Changing a nanobody against a bacterial nucleotidyltransferase domain

A phenylalanine sits within the helical site considered here, on a bacterial polymerase beta nucleotidyltransferase domain-containing protein. The binder is a nanobody. All structures and binding effects come from calculation rather than experiment.

Target sequence: MKLGFKSIQEILSKHPQVLFSYLFGSFAKGKTHAASDLDIGVYVSENNEVKREALLDSIYNDLVKSKLPASLDLVDLRKLPSHVSYEIVAKGQILMCRDEKERIEFSCRVLREYFDMEYYRQRYYKKMMDRIEGGRFGHL

Starting binder: QVQLQESGGGLVQAGGSLRLSCAASGNTSSILTMGWYRQAPGKEREFVAGILDEITVYADSVKGRFTISRDNAKNTVYLQMNSLKPEDTAVYYCAATGRYDGTTYWGQGTQVTVSS

Numbering runs sequentially along each chain, without an antibody scheme. That phenylalanine is target Phe115, and residues not marked as the target's belong to the binder. Each mutant is made from and compared with the reference, the best design so far.

Does p.Thr97Met improve predicted affinity? Yes, it improves. In CDR3, Thr97 hydrogen-bonds to target Tyr86, whereas methionine lies against target Tyr114 and Phe115. Thr33 takes over the bond to that Tyr86, although Leu32 loses contact with it. A flexible, nonpolar side chain probably suits these aromatic rings. This mutant becomes the reference.

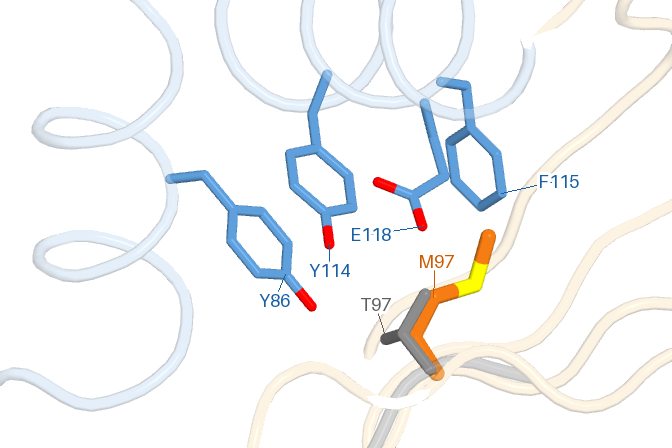
p.Thr97Met with target Tyr86, Tyr114, Phe115 and Glu118, showing the old side chain in gray, the new in orange and target residues in blue. Throughout, dashed lines are the polar contacts of just the one model drawn; the description keeps to bonds found in a majority of the models.

Is p.Tyr100Asp/p.Gly102Trp predicted to bind more strongly? No, it appears comparable. In CDR3, Tyr100 has no lasting contact, and aspartate only grazes target Lys91. Gly102 makes a backbone hydrogen bond to target Arg121; tryptophan instead rests against target His83 and Arg121, its backbone bonding to target Gln122. The added contact brings no net benefit, and the reference stands.

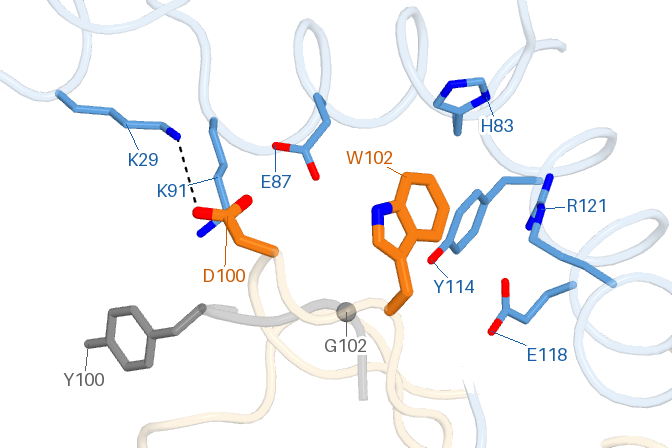
p.Tyr100Asp/p.Gly102Trp with target residues including His83, Lys91 and Arg121.

Is p.Thr33Ala expected to bind better or worse? Worse; predicted binding drops. Alanine at this CDR1 position still meets target Phe115 but lacks the hydroxyl that bonds to target Tyr86, a likely cause of the loss. Framework Tyr37 and Trp106 also stop resting against target Phe115 and Tyr119, respectively.

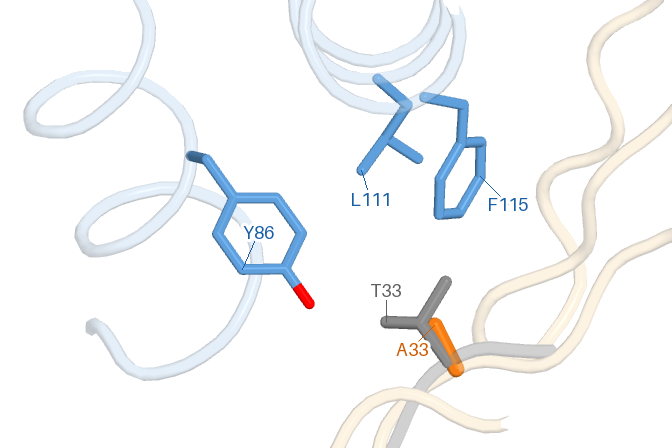
p.Thr33Ala with target Tyr86, Leu111 and Phe115.

What is the computed consequence of p.Gly50Trp? Greatly reduced binding. Gly50 in CDR2 just brushes target Phe115, and with tryptophan the binder cannot be placed reliably. There is probably too little room for so large a ring.

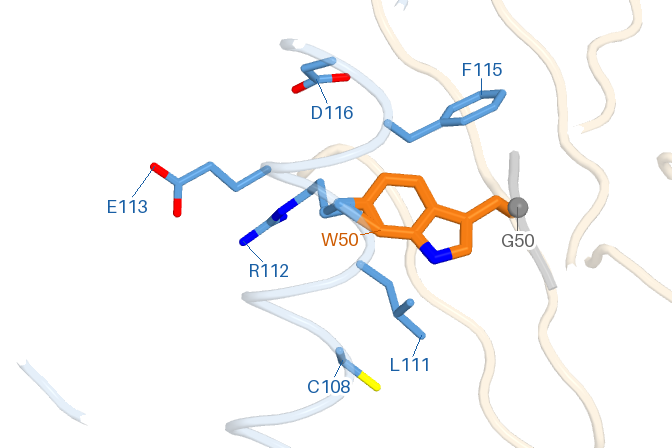
p.Gly50Trp with target residues including Leu111, Arg112 and Phe115.

Does p.Asp53Arg raise the modelled affinity? No, it holds steady. Asp53 in CDR2 has no consistent partner, while arginine lies against target Ala90 and hydrogen-bonds to the backbone of target Val89 and Ala90. Thr104 meanwhile loses its bond to target Gln122, perhaps offsetting the gain. The change is not kept here.

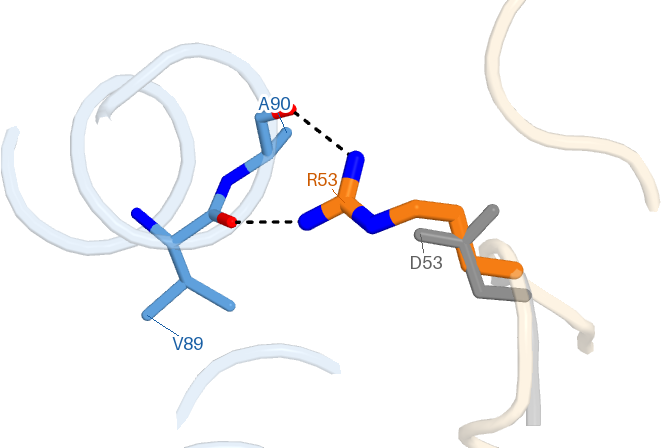
p.Asp53Arg with target Val89 and Ala90.

Is p.Gly50Ala/p.Val57Thr predicted to bind more strongly? No, it appears to bind more weakly. Alanine makes fuller contact with target Phe115 than glycine does. Also in CDR2, threonine keeps valine's contacts with target Cys108, Leu111 and Arg112 but loses Phe115. Crowding at position 50 or a hydroxyl in a greasy patch could be responsible; the pair cannot tell us which.

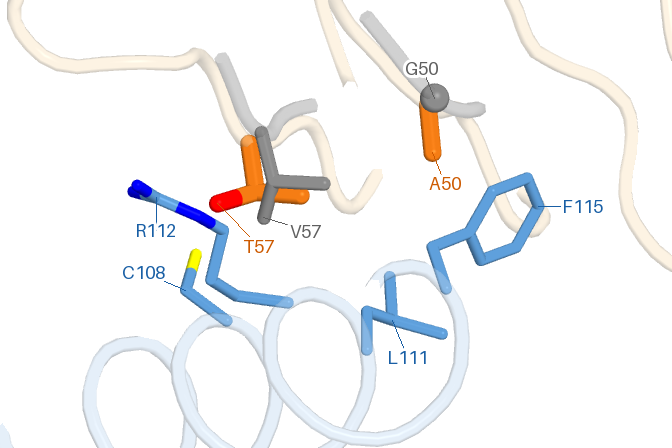
p.Gly50Ala/p.Val57Thr with target Cys108, Leu111, Arg112 and Phe115.

Should p.Gly35Thr bind better or worse? Neither; the prediction is about the same. Threonine in CDR1 settles against target Phe115, which glycine only skims. However, Tyr37, Ile55 and Val57 lose close contact with target Phe115, Cys108 and Arg112, respectively, so the effects may cancel.

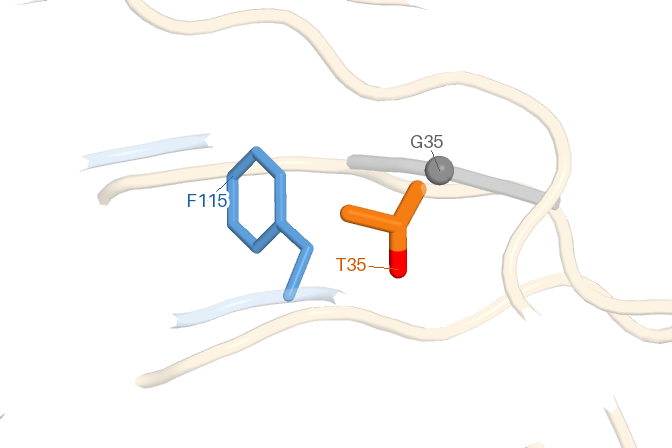
p.Gly35Thr with target Phe115.

How does p.Leu52Val affect predicted binding? It reduces it. Valine in CDR2 keeps leucine's contacts with target Ala90 and Leu111 and adds Phe115, while Leu32 regains target Tyr86. Yet Tyr37, Ile55 and Val57 lose the same contacts as in the previous mutant. The contacts alone do not explain the drop, though the shorter, branched side chain may fit less well.

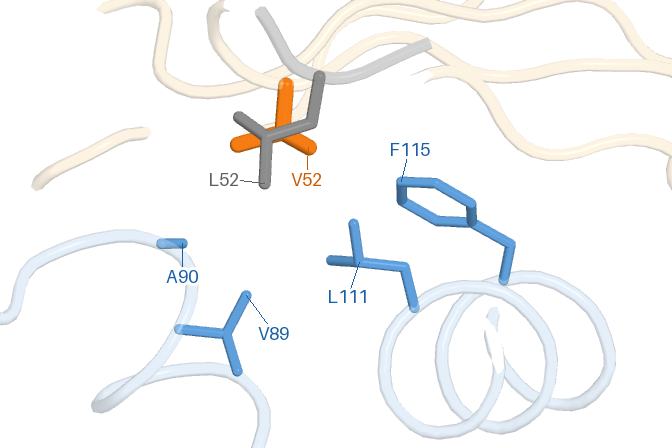
p.Leu52Val with target Val89, Ala90, Leu111 and Phe115.

Does p.Ile51Val improve computed affinity? No, it is steady. Either side chain at this CDR2 position makes only glancing contact with target Leu111 and Phe115, so removing a methyl group probably matters little.

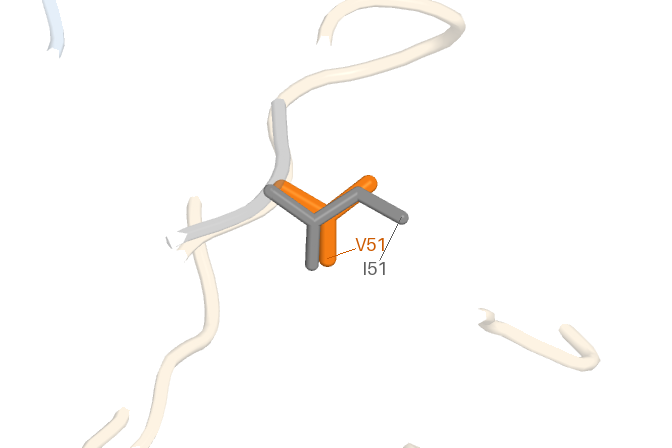
p.Ile51Val, with no target residue near enough to draw.

Is p.Tyr58Asp predicted to bind more tightly? No, it appears comparable. Tyr58 in CDR2 hydrogen-bonds through its backbone to target Arg112. Aspartate scarcely reaches that arginine and forms no salt bridge, suggesting that neither the ring nor the backbone bond is essential.

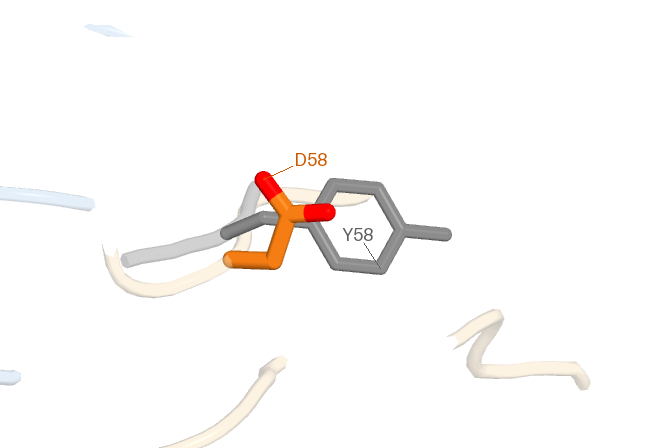
p.Tyr58Asp, with no target residue within drawing range.

Would p.Asp53Arg/p.Tyr100Asp bind better or worse? Better; predicted binding improves. Neither original residue has a steady partner. Arg53 again bonds to the backbone of target Val89 and Ala90, whose carbonyls suit its hydrogen-bond donors, and Asp100 grazes target Lys91. Ile55 gains contact with target Ile104, and Thr104 with target Glu118. Val57 and framework Asp60 lose target Arg112, and Trp106 loses target Tyr119. Arg53 alone makes little difference and Asp100 is never tested alone, so the credit goes to the pair, which forms the new reference.

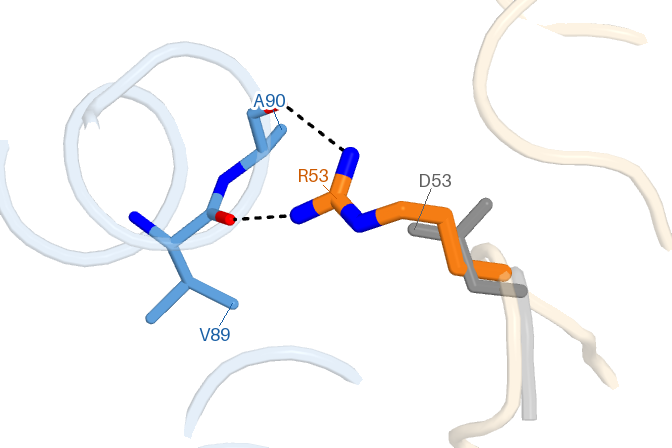
p.Asp53Arg, from the double mutant, with target Val89 and Ala90.

What is the modelled effect of p.Leu52Phe/p.Thr104Val? Greatly reduced binding. Phenylalanine meets target Val89, Ala90 and Leu111 as leucine does, but neighboring Arg53 loses its bonds to the target backbone, perhaps displaced by the ring. In CDR3, valine touches target Glu118 and Gln122 but cannot reproduce threonine's hydrogen bond to the glutamate. Asp60 recovers its salt bridge to target Arg112, evidently without compensating. Either change could be at fault.

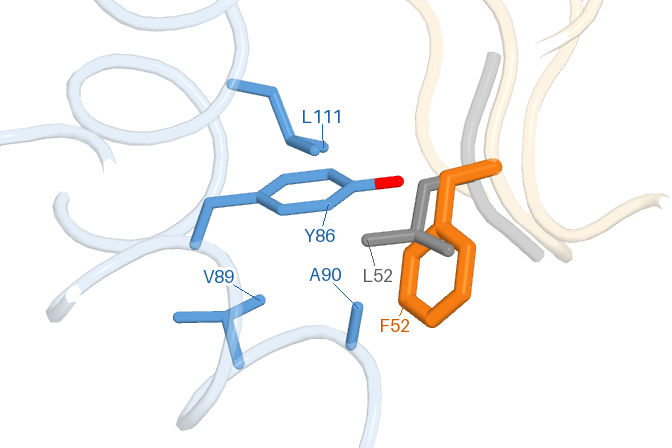
p.Leu52Phe, from the double mutant, with target Tyr86, Val89, Ala90 and Leu111.

Does p.Gly50Asn/p.Ile55Arg improve predicted affinity? No, it drops sharply, and no dependable binding arrangement emerges. In the reference, Gly50 brushes target Phe115, and Ile55 in CDR2 covers target Ile104, Ser107, Cys108 and Leu111. Asparagine may crowd position 50, and arginine would bring charge to a largely nonpolar patch, but their effects cannot be separated.

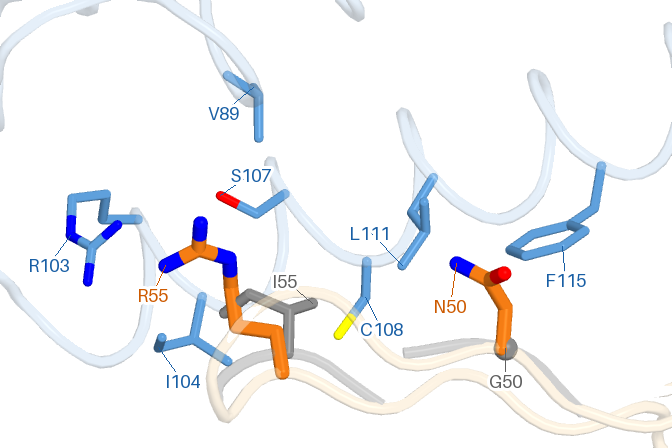
p.Gly50Asn/p.Ile55Arg overlaid on the reference pose, with target residues including Ile104, Cys108, Leu111 and Phe115.

Is p.Gly35Tyr/p.Leu52Tyr predicted to bind more strongly? No, it appears to bind far more weakly, and in a different orientation. Position 35 exchanges a light touch on target Phe115 for contact with Leu111. Position 52 leaves target Val89, Ala90 and Leu111 for Phe115 and Tyr119. The original arrangement probably cannot accommodate the pair of rings.

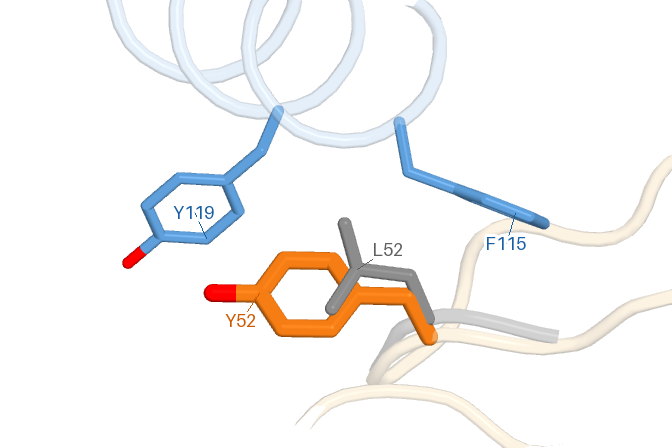
p.Leu52Tyr with target Phe115 and Tyr119, the reference binder overlaid on the mutant's pose.

Is p.Arg99Gly expected to bind better or worse? Better; predicted binding improves. Arg99 in CDR3 bonds to target Lys91 through its backbone, while glycine hardly touches it. Gly98 now supplies that bond, the Gly102 backbone bonds to target Gln122, and Val57 regains target Arg112. Glycine may let the loop settle while removing a positive charge near the lysine. This change is kept.

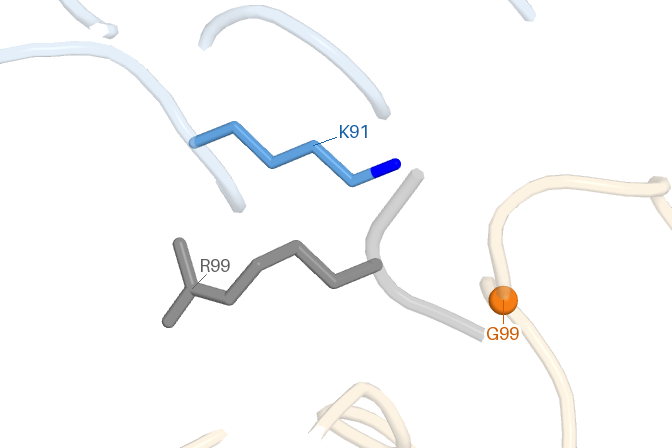
p.Arg99Gly with target Lys91.

The best design overall is p.Asp53Arg/p.Thr97Met/p.Arg99Gly/p.Tyr100Asp, predicted to bind far better than the starting binder, with a confidently modelled interface.

Final binder: QVQLQESGGGLVQAGGSLRLSCAASGNTSSILTMGWYRQAPGKEREFVAGILREITVYADSVKGRFTISRDNAKNTVYLQMNSLKPEDTAVYYCAAMGGDDGTTYWGQGTQVTVSS

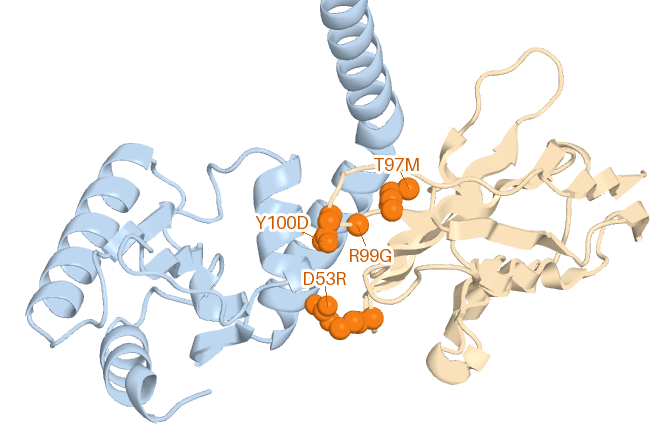
The final complex, with the target in pale blue, the binder in pale orange and changed side chains as orange spheres.

What does this target want from a binder? The predictions favor a close, mostly nonpolar fit around target Phe115 and Leu111. Met97 and framework Tyr37 and Phe47 meet the phenylalanine, while medium-sized aliphatic side chains at Leu52, Ile55 and Val57 cover the leucine and its surroundings. Around this core, they favor hydroxyls at Thr33 for target Tyr86 and at Thr104 for target Glu118 and Gln122, although only Thr33 is tested alone. They also favor Arg53 reaching the target backbone, in combination with Asp100, and a flexible glycine at 99. Positions 51 and 58 tolerate the changes tried.

The predictions argue against enlarging Gly50, shortening Leu52 or removing the Thr33 hydroxyl. On the weaker evidence of paired changes, they also disfavor aromatic rings at 35 and 52 and polar or charged side chains at 55 and 57.